# Designing a minibinder for a Bacteroidales DUF3127 protein

The target is a DUF3127 domain-containing protein from Bacteroidales.

Target sequence: MEIKGKIIAVLPVRDGIGKTSGNEWKSREFVLETEESRPQSVCLQLMNANIDRYAVETGMTVHVKFDISARQWDNRWFNTLTAWEVTVIKDKEDVQS

Starting binder sequence: SVEEKKRLALEVASEILREEGYSPNRAEEIRMGISVVLDKNAEVFDPEVIGAKYLELAKEAGFADYMGDQGDEVVRKTIARARARLAQ

Predicted starting complex, target first:
Amino acid sequence: MEIKGKIIAVLPVRDGIGKTSGNEWKSREFVLETEESRPQSVCLQLMNANIDRYAVETGMTVHVKFDISARQWDNRWFNTLTAWEVTVIKDKEDVQS
Amino acid sequence: SVEEKKRLALEVASEILREEGYSPNRAEEIRMGISVVLDKNAEVFDPEVIGAKYLELAKEAGFADYMGDQGDEVVRKTIARARARLAQ
């Protein structure tokens, strides 16, 4: 799935060591606002090496390829959108004056 | 009471999730998981025990390792802080 928008928030990186796998993991959430006539906020995450591969910053306009999955607690479902490719369309404005 | 402990735990969880900057969706997911674990383990109010039960239920629910680990950390902090407030 694909979405395009402007990054309006970047949340803290979280990390740890998987208790089952023993492998280190990292995750970072970011929020983009769609470029539609009725803008929507969409929260996505980057995992592990993708955090370093795709440096997301507030103010960038990006094209994101992502997967959607859901988890369940009792009768309530929680969506997660995981970005696997981020392409910068418009970088932050270069402030050189 | 059990209901009082659960209410305090959910309040404390909300505080910790806000302090640590969890997104609203992840925060609500973790809070819901705490509610579920406490309902199933009503006579236990120990950080290590409740955290381990949270991880078990998250694994059964198909959570990725990192999501279970994030929740486990919050659960342990939540119960520890809640116990400290009850013991004051």
């Amino acid at each position: 799935m694909e979405i395009k928008g402007k990054i309006i928030a970047v949340l803290p990186v979280r990390d740890g060591i998987g208790k089952t796998s023993g492998n280190e993991w990292k995750s970072r959430e970011f929020v983009l606002e769609t470029e539609e006539s009725r803008p929507q906020s969409v929260c996505l995450q980057l995992m592990n090496a993708n955090i370093d591969r795709y440096a997301v910053e507030t103010g960038m306009t990006v094209h994101v390829k992502f997967d959607i999955s859901a988890r369940q607690w009792d009768n309530r479902w929680f969506n997660t959108l995981t970005a696997w490719e981020v392409t910068v369309i418009k970088d932050k404005e270069d402030v050189q004056s | 009471s059990v209901e009082e402990k659960k209410r305090l735990a959910l309040e404390v969880a909300s505080e910790i999730l806000r302090e640590e900057g969890y997104s609203p969706n992840r925060a609500e997911e973790i809070r819901m998981g705490i509610s579920v674990v406490l309902d199933k383990n009503a006579e236990v109010f120990d950080p290590e025990v409740i955290g381990a039960k949270y991880l078990e239920l998250a694994k059964e629910a198909g959570f990725a390792d990192y999501m279970g680990d994030q929740g486990d950390e919050v659960v342990r902090k939540t119960i520890a802080r809640a116990r400290a407030r009850l013991a004051q």

Every structure here, and every conclusion about binding, comes from computation rather than measurement.

## 1. What happens when binder Asp69, in helix 4, becomes Leu?

Prediction: The variant is expected to bind worse. Asp69 rests against target Trp25 and hydrogen-bonds to it, whereas leucine cannot form that bond and only grazes Trp25 and Arg71. Binder Tyr66 also loses its hold on target Gln45. The site appears to prefer a polar group, and the starting design remains the parent.

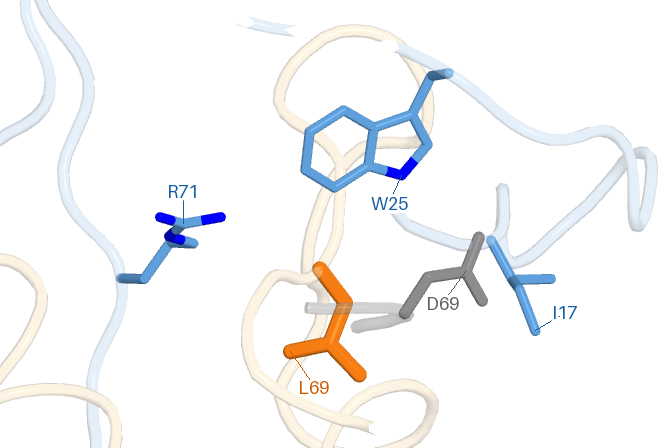
Asp69 to Leu near target Ile17, Trp25 and Arg71, with the old binder overlaid on the new pose (old side chain gray, new orange, target blue). Each close-up shows one of several predicted models, with close polar atoms joined by dashes; a bond that most other predictions lack is treated as absent in the text.

## 2. How does Glu73 to Arg in the binder's helix 4 fare?

Prediction: This variant is predicted to bind better. Glu73 has no lasting contact with the target, but arginine hydrogen-bonds to the backbone of target Asp15, probably because it offers both reach and a donor group. Binder Met67 also settles against target Thr80. The variant becomes the parent.

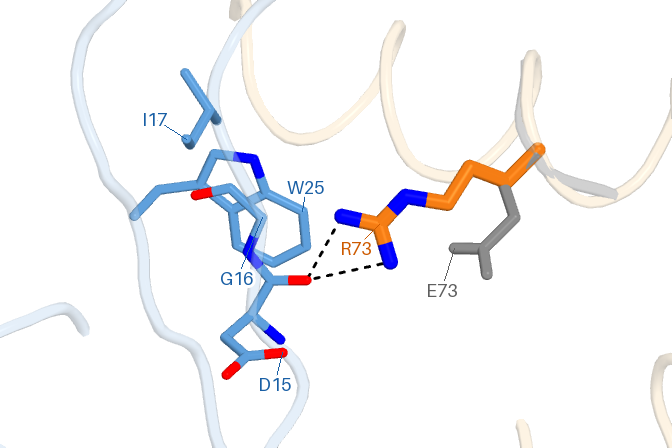
Glu73 to Arg beside target Asp15, Gly16, Ile17 and Trp25.

## 3. What if binder Leu57 becomes Phe and Met67 becomes Glu?

Prediction: The pair is expected to hurt. In helix 3, Phe57 lies against target Trp73 as leucine does. In helix 4, Glu67 gains a salt bridge to target Arg71 but gives up methionine's contact with Thr80. A new charge pair is no guarantee of improvement, though either mutation could be responsible. Neither is kept.

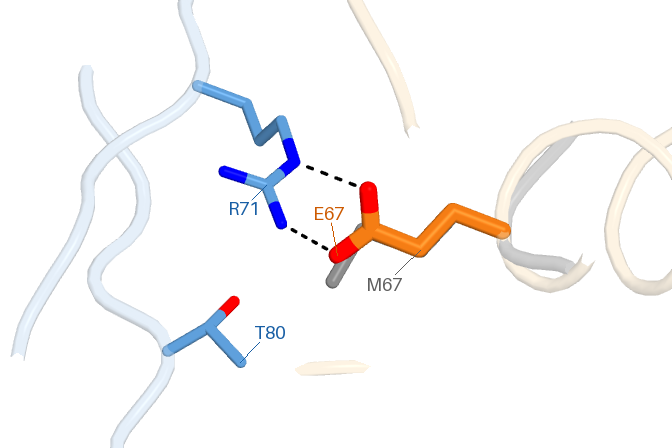
Met67 to Glu with target Arg71 and Thr80.

## 4. What do Tyr22 to Asp and Gly33 to Phe do to the binder?

Prediction: Binding is predicted to be much worse. In the parent, loop residue Tyr22 leans on target Arg14, and Gly33 in helix 2 just brushes target Trp73. The variant cannot be placed reliably on the target, so its contacts are unknown. Losing the tyrosine ring or crowding the glycine site could each be the cause, and both mutations are dropped.

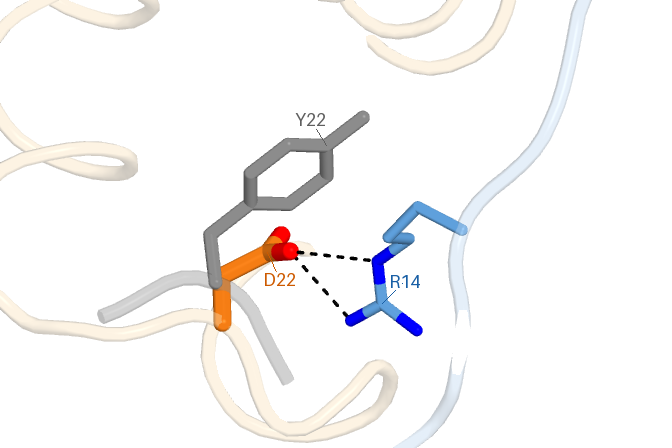
Tyr22 to Asp with target Arg14.

## 5. Does Lys59 to Arg in the binder's helix 3 matter?

Prediction: Expected binding is about the same. Both side chains are long and positive, and both only skim target Thr20, so the exchange alters little. The parent keeps Lys59.

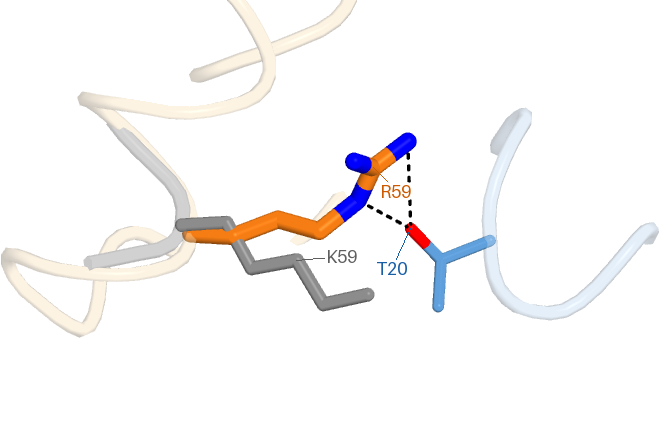
Lys59 to Arg near target Thr20.

## 6. What follows from binder Glu28 to Leu with Gln70 to Glu?

Prediction: This combination is expected to hurt badly. Leu28 in helix 2 still touches target Arg76 and Phe78 but forfeits the salt bridge to that arginine. Glu70 in helix 4 stays on target Trp25, trading a hydrogen bond to Ser27 for a salt bridge to Arg14.

Meanwhile, backbone hydrogen bonds from binder Glu20 and Gly21 to target Arg14 disappear, as does the bond from binder Asn25 to target Asn79. The new pairing may draw Arg14 away from its earlier partners, but the mutations' effects cannot be separated. The parent stands.

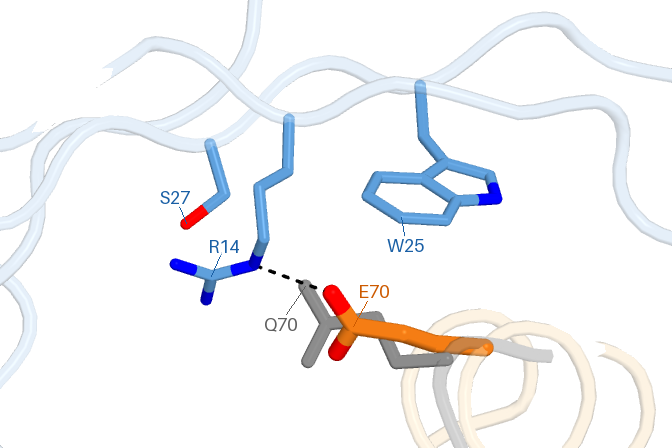
Gln70 to Glu among target Arg14, Trp25 and Ser27.

## 7. What is the effect of binder Ala58 to Gly in helix 3?

Prediction: The variant is predicted to bind worse. Alanine's methyl group sits against target Trp73, which glycine scarcely reaches. Glycine also tends to destabilize helices, so packing and shape may both suffer. Ala58 stays.

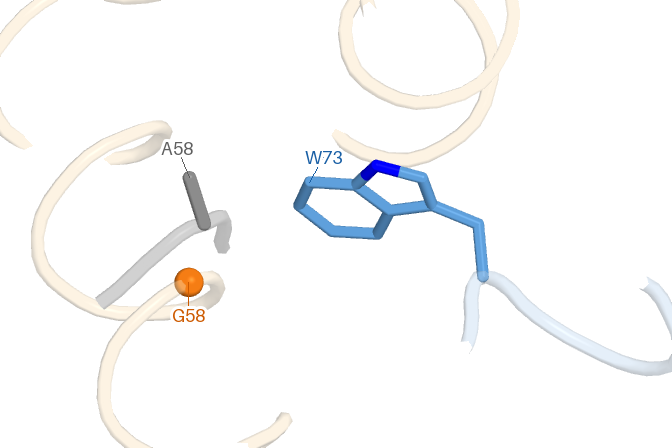
Ala58 to Gly beside target Trp73.

## 8. How does the binder respond to Glu29 to Tyr in helix 2?

Prediction: A large loss of binding is expected. Binder Glu29 forms a salt bridge with target Arg71, hydrogen-bonds through backbone to Trp73 and lies against Phe78. With tyrosine, no dependable model of the complex emerges. A bulky, neutral ring probably cannot stand in for the acid, and the mutation is discarded.

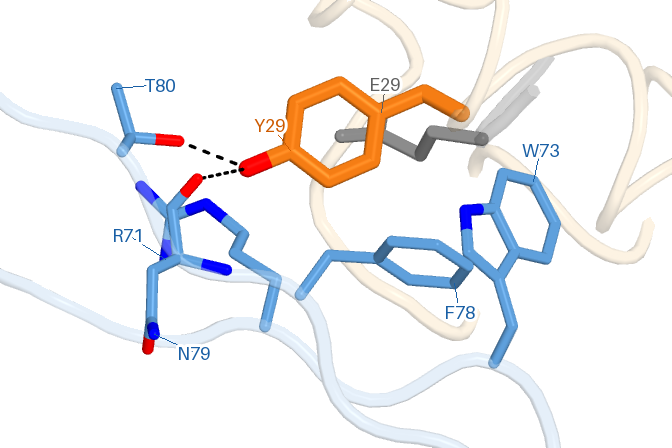
Glu29 to Tyr with target Arg71, Trp73, Phe78, Asn79 and Thr80.

## 9. What happens with binder Tyr66 to Leu in helix 4?

Prediction: The mutation is expected to hurt. Tyr66 covers target Trp25, Gln45 and Met47 and hydrogen-bonds to Gln45. Leucine keeps Trp25 and Met47 but loses Gln45, while neighboring binder Asp65 lets go of target Gly18 and Ser21. This patch seems to suit a ring with a polar tip, so Tyr66 is retained.

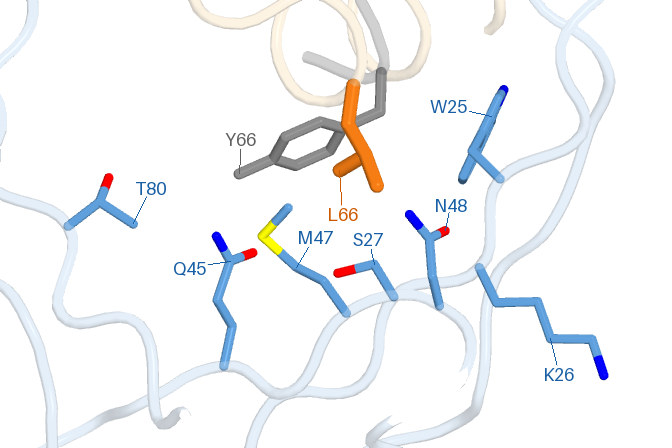
Tyr66 to Leu with target Trp25, Lys26, Ser27, Gln45, Met47, Asn48 and Thr80.

## 10. What about binder Met67 to Val in the same helix?

Prediction: Valine is predicted to bind better. It keeps the contact with target Arg71 and loses the one with Thr80. Elsewhere, binder Arg26 gains a salt bridge to target Glu29 and binder Met32 meets target Arg76, although Ala58 slips off target Trp73. The smaller side chain may let the surfaces settle differently, but the contacts give no clear explanation. This variant is the new parent.

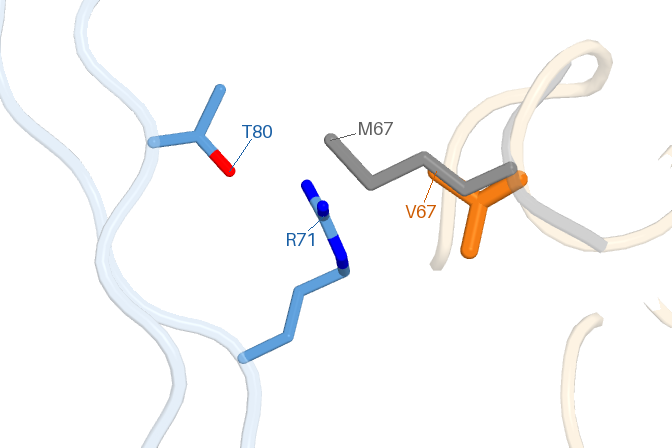
Met67 to Val with target Arg71 and Thr80.

## 11. What changes when binder Arg73 becomes Lys?

Prediction: Binding is predicted to be essentially unchanged. Lysine makes the same hydrogen bond to the backbone of target Asp15, suggesting that either long, positive donor serves. The salt bridge from binder Arg26 to target Glu29 lapses without evident cost. Arg73 remains in the parent.

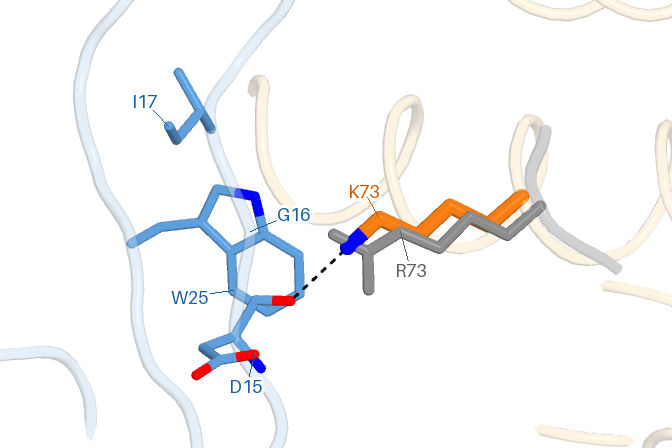
Arg73 to Lys beside target Asp15, Gly16, Ile17 and Trp25.

## 12. How does Phe63 to Tyr, in the binder loop before helix 4, fare?

Prediction: The variant is expected to bind worse. Both rings lie against target Arg71 and Trp73, and tyrosine adds a hydrogen bond to the backbone of Gln72. Binder Arg26 loses its salt bridge, but it does so harmlessly in variant 11, so the contacts leave this decline unexplained. The parent keeps Phe63.

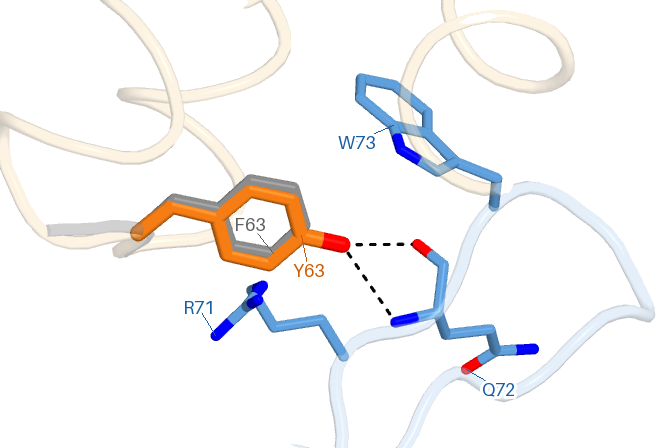
Phe63 to Tyr with target Arg71, Gln72 and Trp73.

## 13. What if binder Met32 to His accompanies Phe63 to Tyr?

Prediction: Together they are expected to help. His32 in helix 2 preserves methionine's packing against target Trp73, Arg76 and Phe78 and adds a hydrogen bond to the Trp73 backbone. Tyr63 again bonds to the backbone of target Gln72, and binder Arg26 gains a hydrogen bond to target Ser27.

Since Tyr63 alone is predicted to hurt this same parent, His32 makes the difference, perhaps because its ring can both pack and bond. Whether it would help without Tyr63 is untested. Both mutations pass into the new parent.

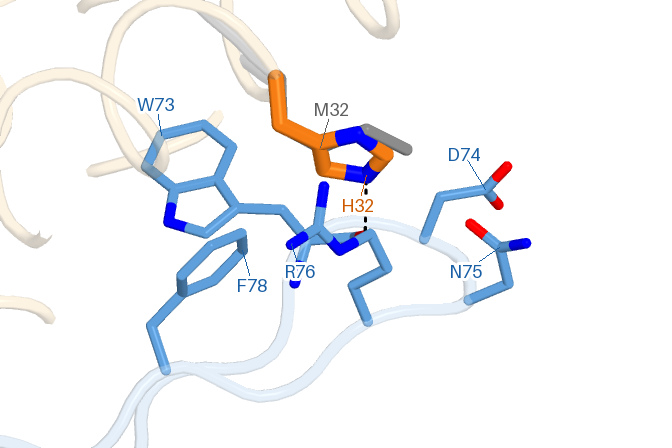
Met32 to His among target Trp73, Asp74, Asn75, Arg76 and Phe78.

## 14. What does binder Tyr63 to Leu do?

Prediction: This variant is predicted to bind far worse. Leucine still touches target Arg71 and Trp73, but the bond to the Gln72 backbone is gone. So are those from binder Asn25 to target Asn79 and from binder Arg26 to target Ser27. Because phenylalanine serves earlier parents without a hydroxyl, the missing aromatic ring may matter most. Tyr63 stays.

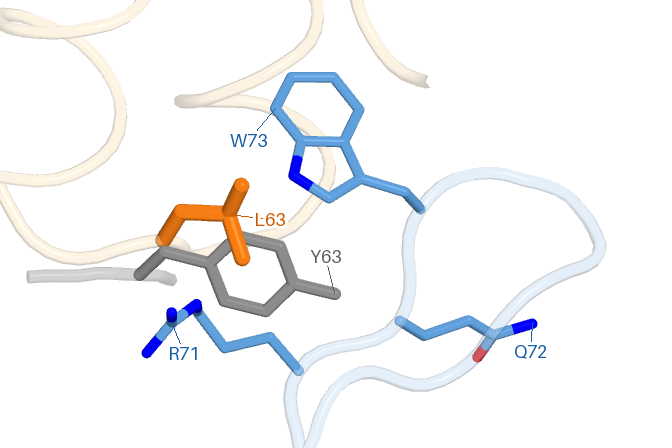
Tyr63 to Leu with target Arg71, Gln72 and Trp73.

## 15. What is the result of binder Glu29 to Met?

Prediction: The mutation is expected to hurt greatly. Methionine keeps the contact with target Phe78 but loses the salt bridge to Arg71 and the hydrogen bond and packing with Trp73. Binder Tyr63 and Tyr66 also lose their bonds to target Gln72 and Arg71, respectively. With both a ring and a flexible neutral chain faring poorly here, the negative charge looks important. Glu29 is retained.

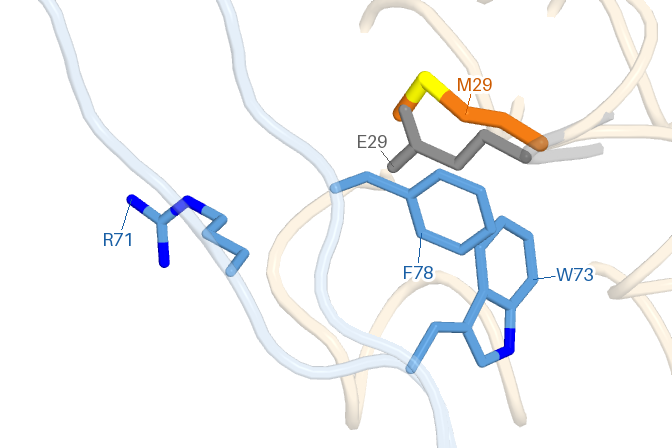
Glu29 to Met with target Arg71, Trp73 and Phe78.

## 16. How do binder Arg26 to Gln and Arg76 to Tyr combine?

Prediction: The variant is predicted to bind worse. The parent's arginines sit near like charges, Arg26 by target Arg14 and Arg76 by target Lys19, and the mutations remove both pairings. Yet Gln26 in helix 2 gives up hydrogen bonds to target Ser27 and Gln45 and the salt bridge to target Glu29, while Tyr76 in helix 4 finds no stable partner. The lost bonds plausibly outweigh any relief from repulsion, although neither mutation is tested alone. The parent is unchanged.

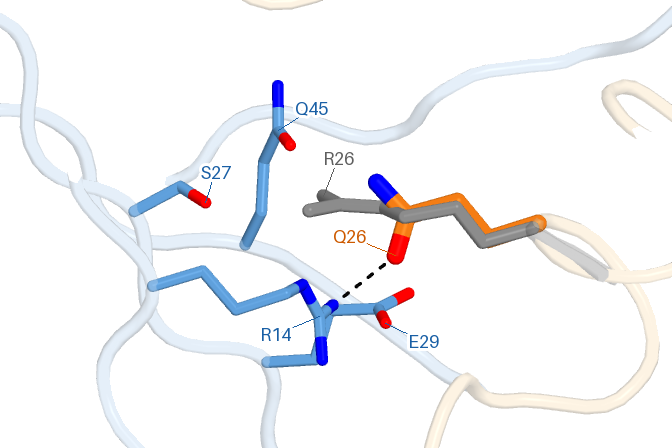
Arg26 to Gln with target Arg14, Ser27, Glu29 and Gln45.

## 17. What if binder Tyr66 and Gln70 both become Ile?

Prediction: Much weaker binding is expected. Both isoleucines touch target Trp25, and Ile66 also meets Met47, but tyrosine's hydrogen bonds to Gln45 and Arg71 vanish. Binder Arg26 and Glu29 lose polar contacts too. This agrees with the decline for Leu66, though Ile70 may contribute, and two branched residues may strain helix 4. Neither is adopted.

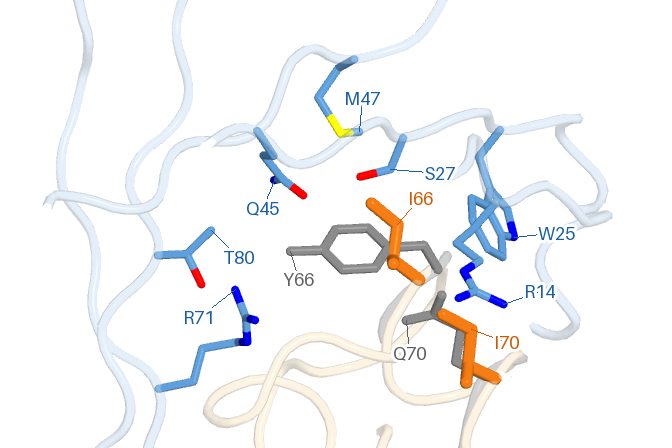
Tyr66 to Ile and Gln70 to Ile with target Arg14, Trp25, Ser27, Gln45, Met47, Arg71 and Thr80.

## What does this target want from a binder?

The best design is variant 13, carrying Met32 to His, Phe63 to Tyr, Met67 to Val and Glu73 to Arg. It is predicted to bind far better than the starting design, with a confidently modelled interface.

Final binder sequence: SVEEKKRLALEVASEILREEGYSPNRAEEIRHGISVVLDKNAEVFDPEVIGAKYLELAKEAGYADYVGDQGDRVVRKTIARARARLAQ

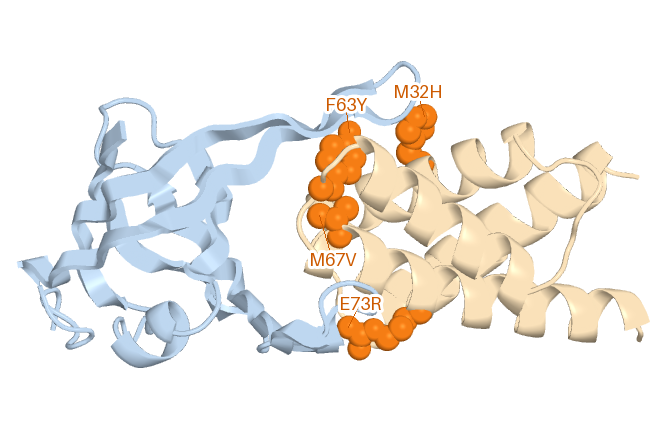
The final complex, with the target pale blue, the binder pale orange and side chains that differ from the start as orange spheres.

Around target Arg71, Trp73 and Phe78, the predictions favor an acid at binder position 29, an aromatic ring at 63 and a compact valine at 67. Tyr63 is favored only in company with His32. Around target Trp25, they favor side chains that both pack and hydrogen-bond, namely Tyr66 and Asp69, with arginine or lysine at binder position 73 reaching the backbone of target Asp15. Binder Tyr22, Arg26, Glu28 and Gln70 also look worth keeping, though they are changed only in paired mutations.

The predictions argue against purely hydrophobic replacements at binder positions 29, 66 and 69, leucine at 63 and glycine at 58. They also caution against adding a salt bridge or removing a like charge at the expense of existing contacts.